# Reading a nanobody interface with a DUF2492 family protein

The target is a DUF2492 family protein from Bacteroidota, possibly just one domain of it: MNQLHIHEVLRMMQETQKSYLNKTDFMADIQQRFGAETHFYACSNNDMDASAAFDFLIRKGKIGINPQEVIAIDPQMTLCDDEHPHEHEENN

The starting binder is a 113-residue nanobody (VHH): DVQLQASGGGSVQAGGSLRLSCVASQNISRFFAMGWYRQVPGSQRERVALIFNGRIQYAGSVEGRFTISRDNAKNSIYLQMNNLKPEDSAVYYCRALGDYNYWGQGTQVTVSS

Backbone model:
Amino acid sequence: MNQLHIHEVLRMMQETQKSYLNKTDFMADIQQRFGAETHFYACSNNDMDASAAFDFLIRKGKIGINPQEVIAIDPQMTLCDDEHPHEHEENN
Amino acid sequence: DVQLQASGGGSVQAGGSLRLSCVASQNISRFFAMGWYRQVPGSQRERVALIFNGRIQYAGSVEGRFTISRDNAKNSIYLQMNNLKPEDSAVYYCRALGDYNYWGQGTQVTVSS
């Protein structure tokens, strides 16, 4: 099983200016480009398939719905915040 | 297999209010975005209000007059429309975005002078 850092997805989207209609479109493209068996990791989540990677990127605000009504990288996104050491843990 | 049921449209005089409702057939926590769009004949659907990942966005033309809200227990979103203007007349559609794009059937809003 191949594992890549989630930043590889973000870099690909930035470099190719990729956007998606919905989650299924994202998952299909990710599986085609990186392989169907590839999983992803970040500092806060060490094992994600394409579906979990999508949800993670949405929740972290790295991708969103732009004015063209497609899912794309948030233009204010940075690649460095998943390694942030501040642990502001509220309940759970 | 998600169904969205929009309602609450009607006719009102300018300055009036309407409240639109959209009920989803599934738990709305599964959608990362839900919102309201509107369309006049001959134009594209335009975003009116969107709840995305806990944040709310409004079209500039409706900000301060319209309020989107969500009730997870009822699997519903709402659009409270105050101080309505003739240019708000349109078919209003609710949308949910998750694994696919889901659209409700439209509900007509007509605002007369």

Residues are numbered sequentially along each chain, not by an antibody scheme. All structures are computed, and every outcome comes from comparing predicted interfaces rather than from measurement.

The site includes a hydrophobic patch formed by target Phe54 and Ile58, which are helical, and Ile65 and Ile71, which lie in strands. The binder's Phe32, Phe52 and Leu97 rest on it. The binder's framework and CDR3 meet target Glu69, and CDR3 also runs along target Leu21 to Thr24. Each mutant is compared with the working design, the best one so far.

## N101L

Can leucine replace the binder's Asn101 in CDR3? This mutant is predicted to bind far worse. Asn101 hydrogen-bonds to the backbone of target Leu21, and with leucine the complex can no longer be modelled reliably. A greasy side chain may be ill suited to this polar spot.

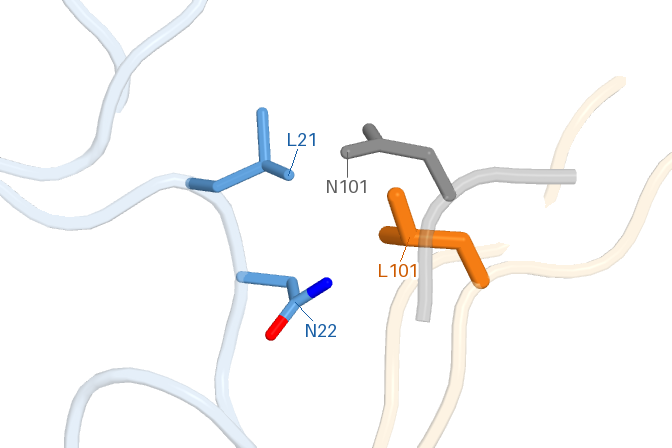
N101L near target Leu21 and Asn22, with the old side chain gray, the new one orange and the target's residues blue. Throughout, dashed lines are the polar contacts of just the one model drawn; only those that persist from model to model count as bonds in the text.

## N101D

What about aspartate at the same position? The change is predicted to be neutral and is not kept. Asp101 gives up the bond to target Leu21 and only grazes target Asn22. That bond therefore seems dispensable, provided the side chain stays small and polar.

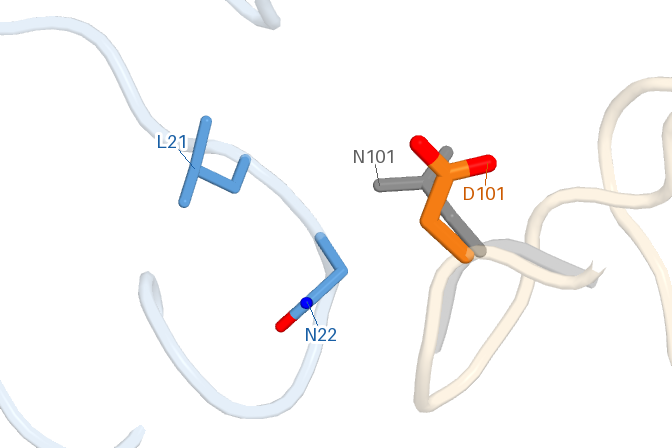
N101D near target Leu21 and Asn22.

## F52Y + L97P + G98Y

What happens with tyrosine at 52 in CDR2, plus proline and tyrosine at 97 and 98 in CDR3? The calculation strongly disfavors the combination, and no dependable binding mode emerges. Previously, Phe52 lay against target Ile58, Gly64 and Ile65, Leu97 touched target Asn22 and Ile65, and Gly98 made a backbone hydrogen bond with target Lys23. Adding proline and removing glycine could distort CDR3, but no single change can be blamed.

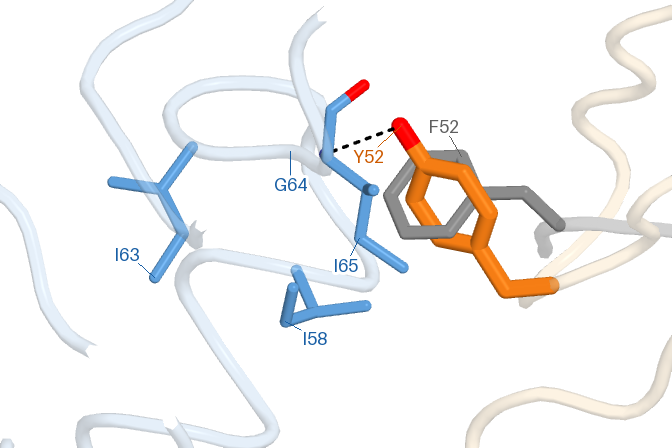
F52Y near target Ile58, Ile63, Gly64 and Ile65.

## M34L

Does it matter whether CDR1 carries methionine or leucine at 34? With leucine the modelled interface improves, and M34L joins the working design. Neither residue makes lasting contact with the target, so the contacts do not explain the gain. This position usually faces a nanobody's core, where leucine might better support the loop.

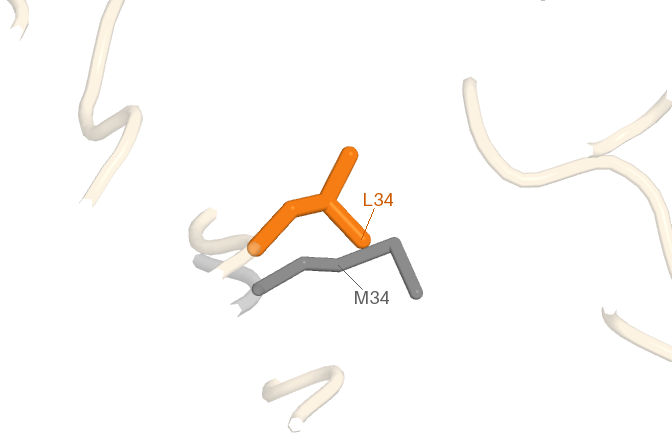
M34L, with no target residue close enough to be drawn.

## S29D

How does a negative charge at 29 in CDR1 fare? Predicted binding is essentially unchanged, and the working design keeps serine. Neither side chain steadily touches the target, so the charge probably has little to act on.

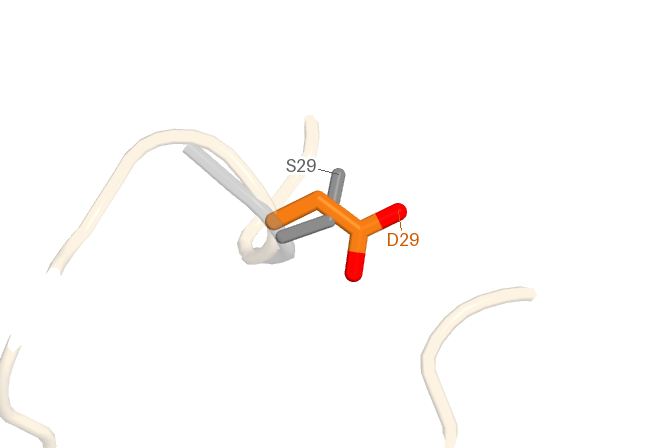
S29D, with no target residue near enough to appear.

## F32I + L50T + L97F

Can the binder take isoleucine at 32 in CDR1, threonine at 50 in CDR2 and phenylalanine at 97 in CDR3? The modelled interface deteriorates sharply, leaving no trustworthy placement on the target. Before the changes, Phe32 spanned target Phe54, Ile58, Ile65 and Ile71, Leu50 brushed target Ile65, and Leu97 met target Asn22 and Ile65. All three border the same isoleucine, so together the changes may spoil the fit around it, though their shares cannot be separated.

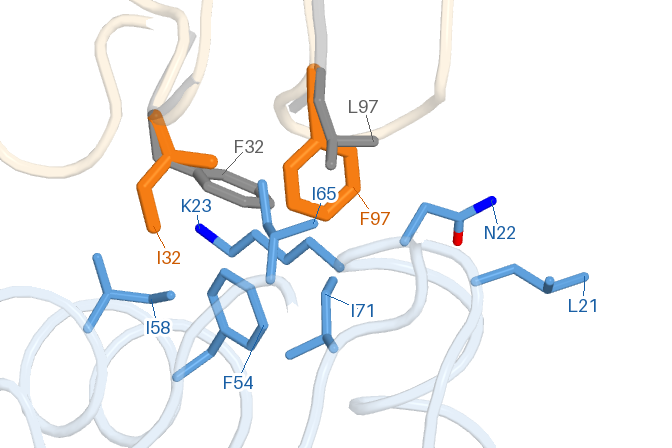
F32I and L97F laid onto the earlier design's pose, with target Leu21, Asn22, Lys23, Phe54, Ile58, Ile65 and Ile71.

## D99S

What does serine do in place of Asp99 in CDR3? It is predicted to be highly deleterious, and the binder's position becomes uncertain. Asp99 hydrogen-bonds to target Thr24 through its backbone, which serine could in principle do too, so the contacts leave the loss unexplained. The aspartate side chain may help set the loop's shape.

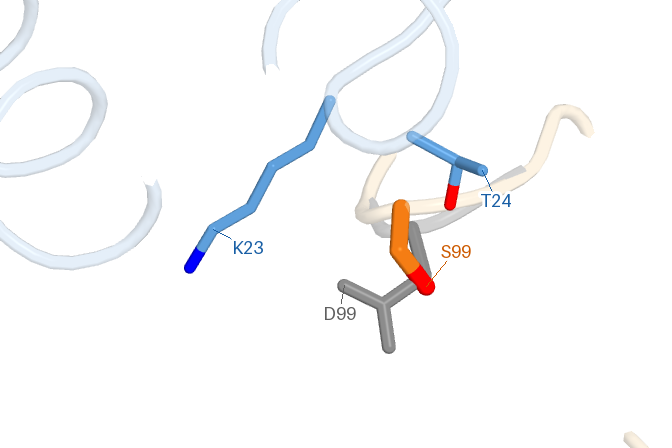
D99S laid onto the earlier design's pose, beside target Lys23 and Thr24.

## N53Q

What if the binder's Asn53 in CDR2 is lengthened to glutamine? The calculation has no real preference, so asparagine stays. Asn53 hydrogen-bonds to the backbone of target Ile58 and Arg59 and leans on Ile58, while Gln53 keeps only the packing. Those bonds appear to add little, perhaps because water can satisfy the same groups.

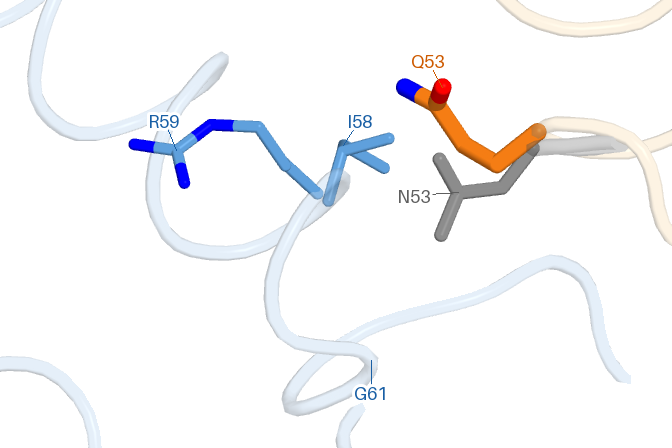
N53Q near target Ile58, Arg59 and Gly61.

## L97K

How does lysine compare with leucine at 97 in CDR3? Predicted binding is greatly reduced, and the model finds no convincing arrangement of the two proteins. Leu97 lies against target Asn22 and Ile65. Lysine would bring a charge to the hydrophobic patch, where shedding its water is likely to be costly.

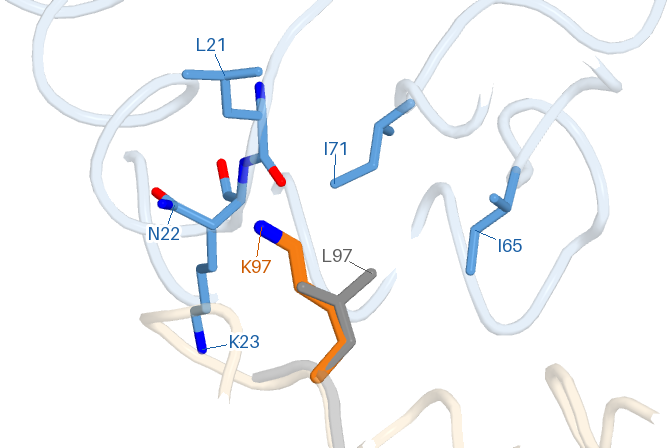
L97K laid onto the earlier design's pose, with target Leu21, Asn22, Lys23, Ile65 and Ile71.

## N101W

How does tryptophan fare at 101 in CDR3? The mutant is predicted to bind much worse. In the current working design, Asn101 only skims target Leu21 and Asn22, whereas Trp101 hydrogen-bonds to the Leu21 backbone and reaches target Ile65.

Elsewhere, however, the binder's Phe32 leaves target Ile58 and Ile71 for Lys23 and Asp55, and its Asn53 loses hold of target Ile58. The large ring seems to gain local contacts by pushing the binder off its hydrophobic seat.

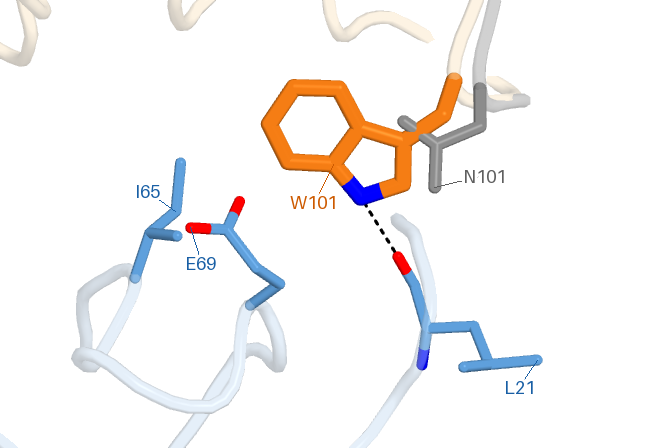
N101W near target Leu21, Ile65 and Glu69.

## L50F

What follows from enlarging Leu50 in CDR2 to phenylalanine? The calculation disfavors it. Leu50 has only glancing contact with target Ile65, while Phe50 packs against it, and no loss of contact accounts for the result. The ring may be too bulky to settle comfortably here.

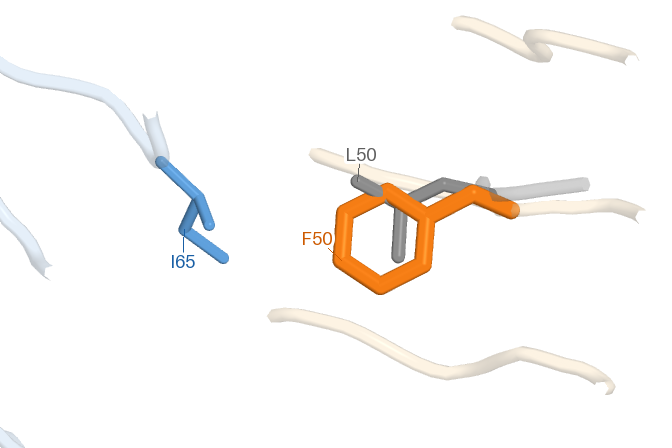
L50F beside target Ile65.

## F32T

Can threonine stand in for Phe32 in CDR1? The modelled interface deteriorates. Phe32 covers target Phe54, Ile58, Ile65 and Ile71, but Thr32 reaches only Ile58. The binder's Asn53 also loses its bond to the backbone of target Arg59. A short, polar side chain probably leaves much of the patch uncovered.

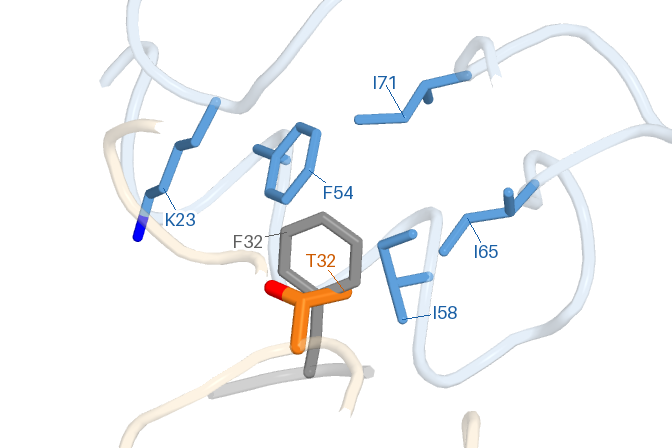
F32T with target Lys23, Phe54, Ile58, Ile65 and Ile71.

## F52L

What about trading Phe52 in CDR2 for leucine? This mutant is predicted to bind better and becomes the working design, carrying M34L with it. Phe52 touches target Ile58, Gly64 and Ile65, while Leu52 keeps only Ile65, and the binder's Asn53 loses its bonds to target Ile58 and Arg59.

In exchange, the binder's Arg47 gains a hydrogen bond to the backbone of target Ile65, and its Leu50 now packs against that residue. The smaller side chain may let its neighbors settle closer to the target strand.

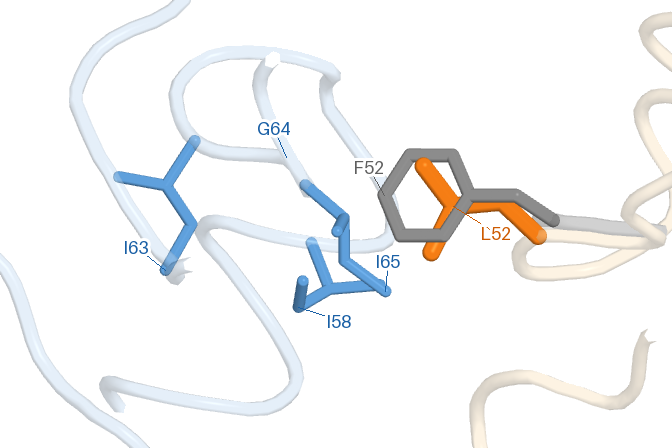
F52L near target Ile58, Ile63, Gly64 and Ile65.

## Y100F

What happens when Tyr100 in CDR3 loses its hydroxyl and becomes phenylalanine? Predicted binding stays about the same, and tyrosine is retained. Both rings rest on target Thr24, which suggests that the hydroxyl contributes little.

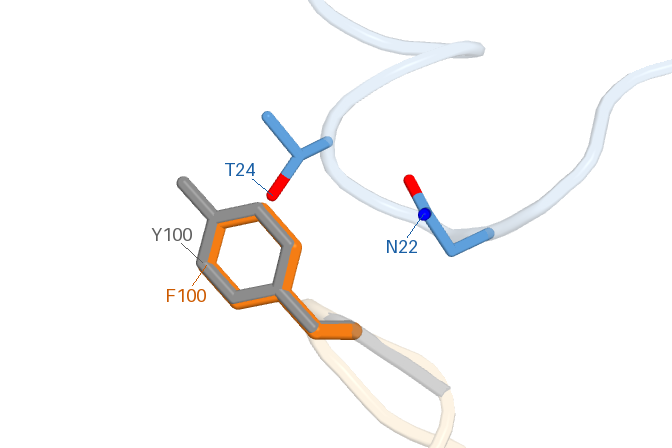
Y100F near target Asn22 and Thr24.

## F32L

How does leucine do at 32 in CDR1? The change is predicted to be severely deleterious. In the working design, Phe32 touches target Phe54, Ile58 and Ile71, and Leu32 retains only Phe54. New contacts from the binder's Asn53 to target Arg59, and from its Leu97 to target Ile71, do not compensate.

Taken with the threonine mutant, this suggests that the patch needs the breadth of an aromatic ring, and that being hydrophobic is not enough.

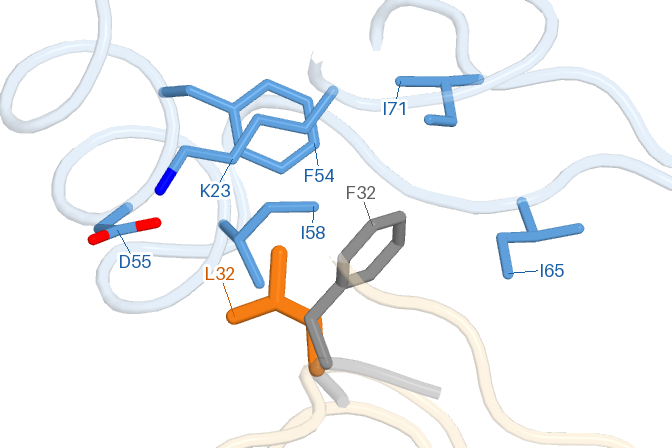
F32L with target Lys23, Phe54, Asp55, Ile58, Ile65 and Ile71.

## S29D + N53G + I56T

What comes of aspartate at 29 in CDR1, together with glycine at 53 and threonine at 56 in CDR2? The combination is predicted to be beneficial, and all three changes enter the working design. Positions 29 and 56 have no persistent target contact before or after. Asn53 leaned on target Ile58, whereas Gly53 only grazes Ile58 and Arg59. The binder's Arg47 gains packing against target Ile65, while its Leu52 loses that residue and its Leu97 loses target Asn22.

These shifts do not clearly explain the gain. Glycine might let CDR2 relax, and S29D alone was neutral in an earlier design, but the credit belongs to the set.

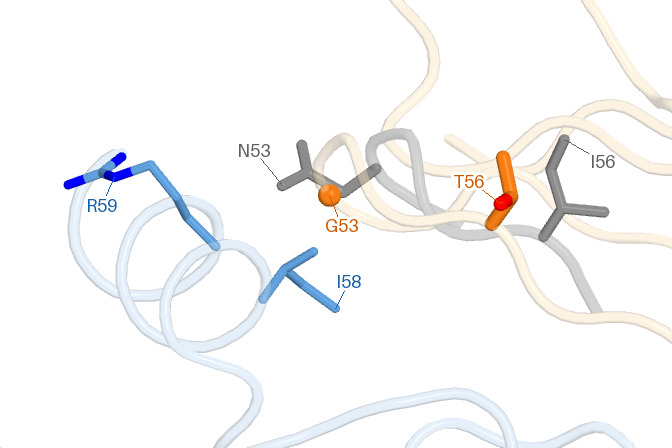
N53G and I56T, with target Ile58 and Arg59.

## D99L + Y100R + N101D

Can three consecutive CDR3 residues become leucine, arginine and aspartate? Predicted binding is reduced, so the working design stands. Leu99 packs against target Lys23 and keeps a hydrogen bond to target Thr24, but loses the backbone-to-backbone bond Asp99 made there. Arg100 gives up the tyrosine's packing on Thr24 and just brushes target Asn22. Asp101 lacks the asparagine's bond to target Leu21.

Elsewhere, the binder's Phe32 picks up target Lys23, and its Leu52 replaces Arg47 in packing against target Ile65. A looser grip around Thr24 is a plausible cause, though no single change is isolated.

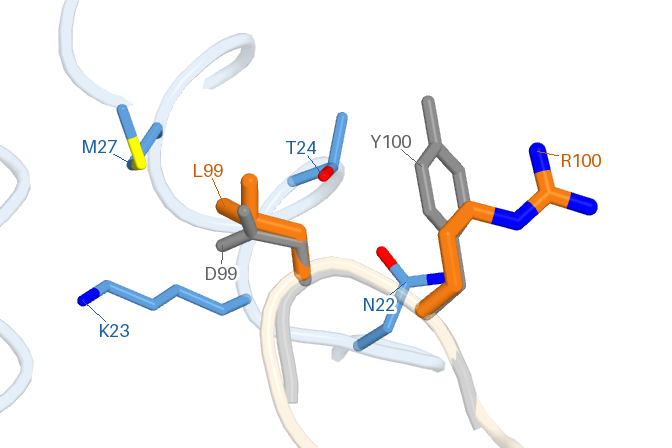
D99L and Y100R near target Asn22, Lys23, Thr24 and Met27.

## The final design

The best design combines S29D + M34L + F52L + N53G + I56T: DVQLQASGGGSVQAGGSLRLSCVASQNIDRFFALGWYRQVPGSQRERVALILGGRTQYAGSVEGRFTISRDNAKNSIYLQMNNLKPEDSAVYYCRALGDYNYWGQGTQVTVSS

It is predicted to bind far better than the start, and its interface is modelled with confidence. The binder's Arg55 now makes the hydrogen bonds to the backbone of target Ile58 and Arg59 that Asn53 originally supplied.

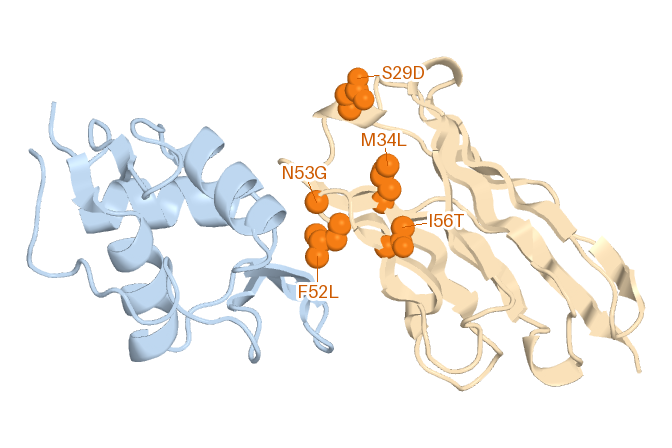
The whole final complex, with the target pale blue, the binder pale orange and the side chains that differ from the start as orange spheres.

## What this target wants from a binder

The predictions favor phenylalanine at binder position 32, spanning target Phe54, Ile58, Ile65 and Ile71. Around it they favor leucines: Leu50 and Leu97 against target Ile65, and Leu52 against target Ile58 in the final model. They disfavor shrinking 32, placing phenylalanine at 50 or putting lysine at 97.

Along target Leu21 to Thr24, the calculation favors keeping the binder's Gly98 and Asp99, whose backbones pair with the target's, although glycine was never replaced alone. Either tyrosine or phenylalanine suits 100, and 101 prefers a small polar side chain. Serine at 99 and leucine or tryptophan at 101 are best avoided.

Target Glu69 forms salt bridges with the binder's Arg47 and Arg95 and a hydrogen bond with its Tyr37, while Arg47 also bonds to the backbone of target Ile65 and Asn66. These binder residues were never varied, so their value is inferred from the structures alone.

Finally, the predictions favor leucine at binder position 34, and Asp29, Gly53 and Thr56 as a group, although these residues make little or no contact with the target. Here the overall fit appears to matter more than adding contacts at any one residue.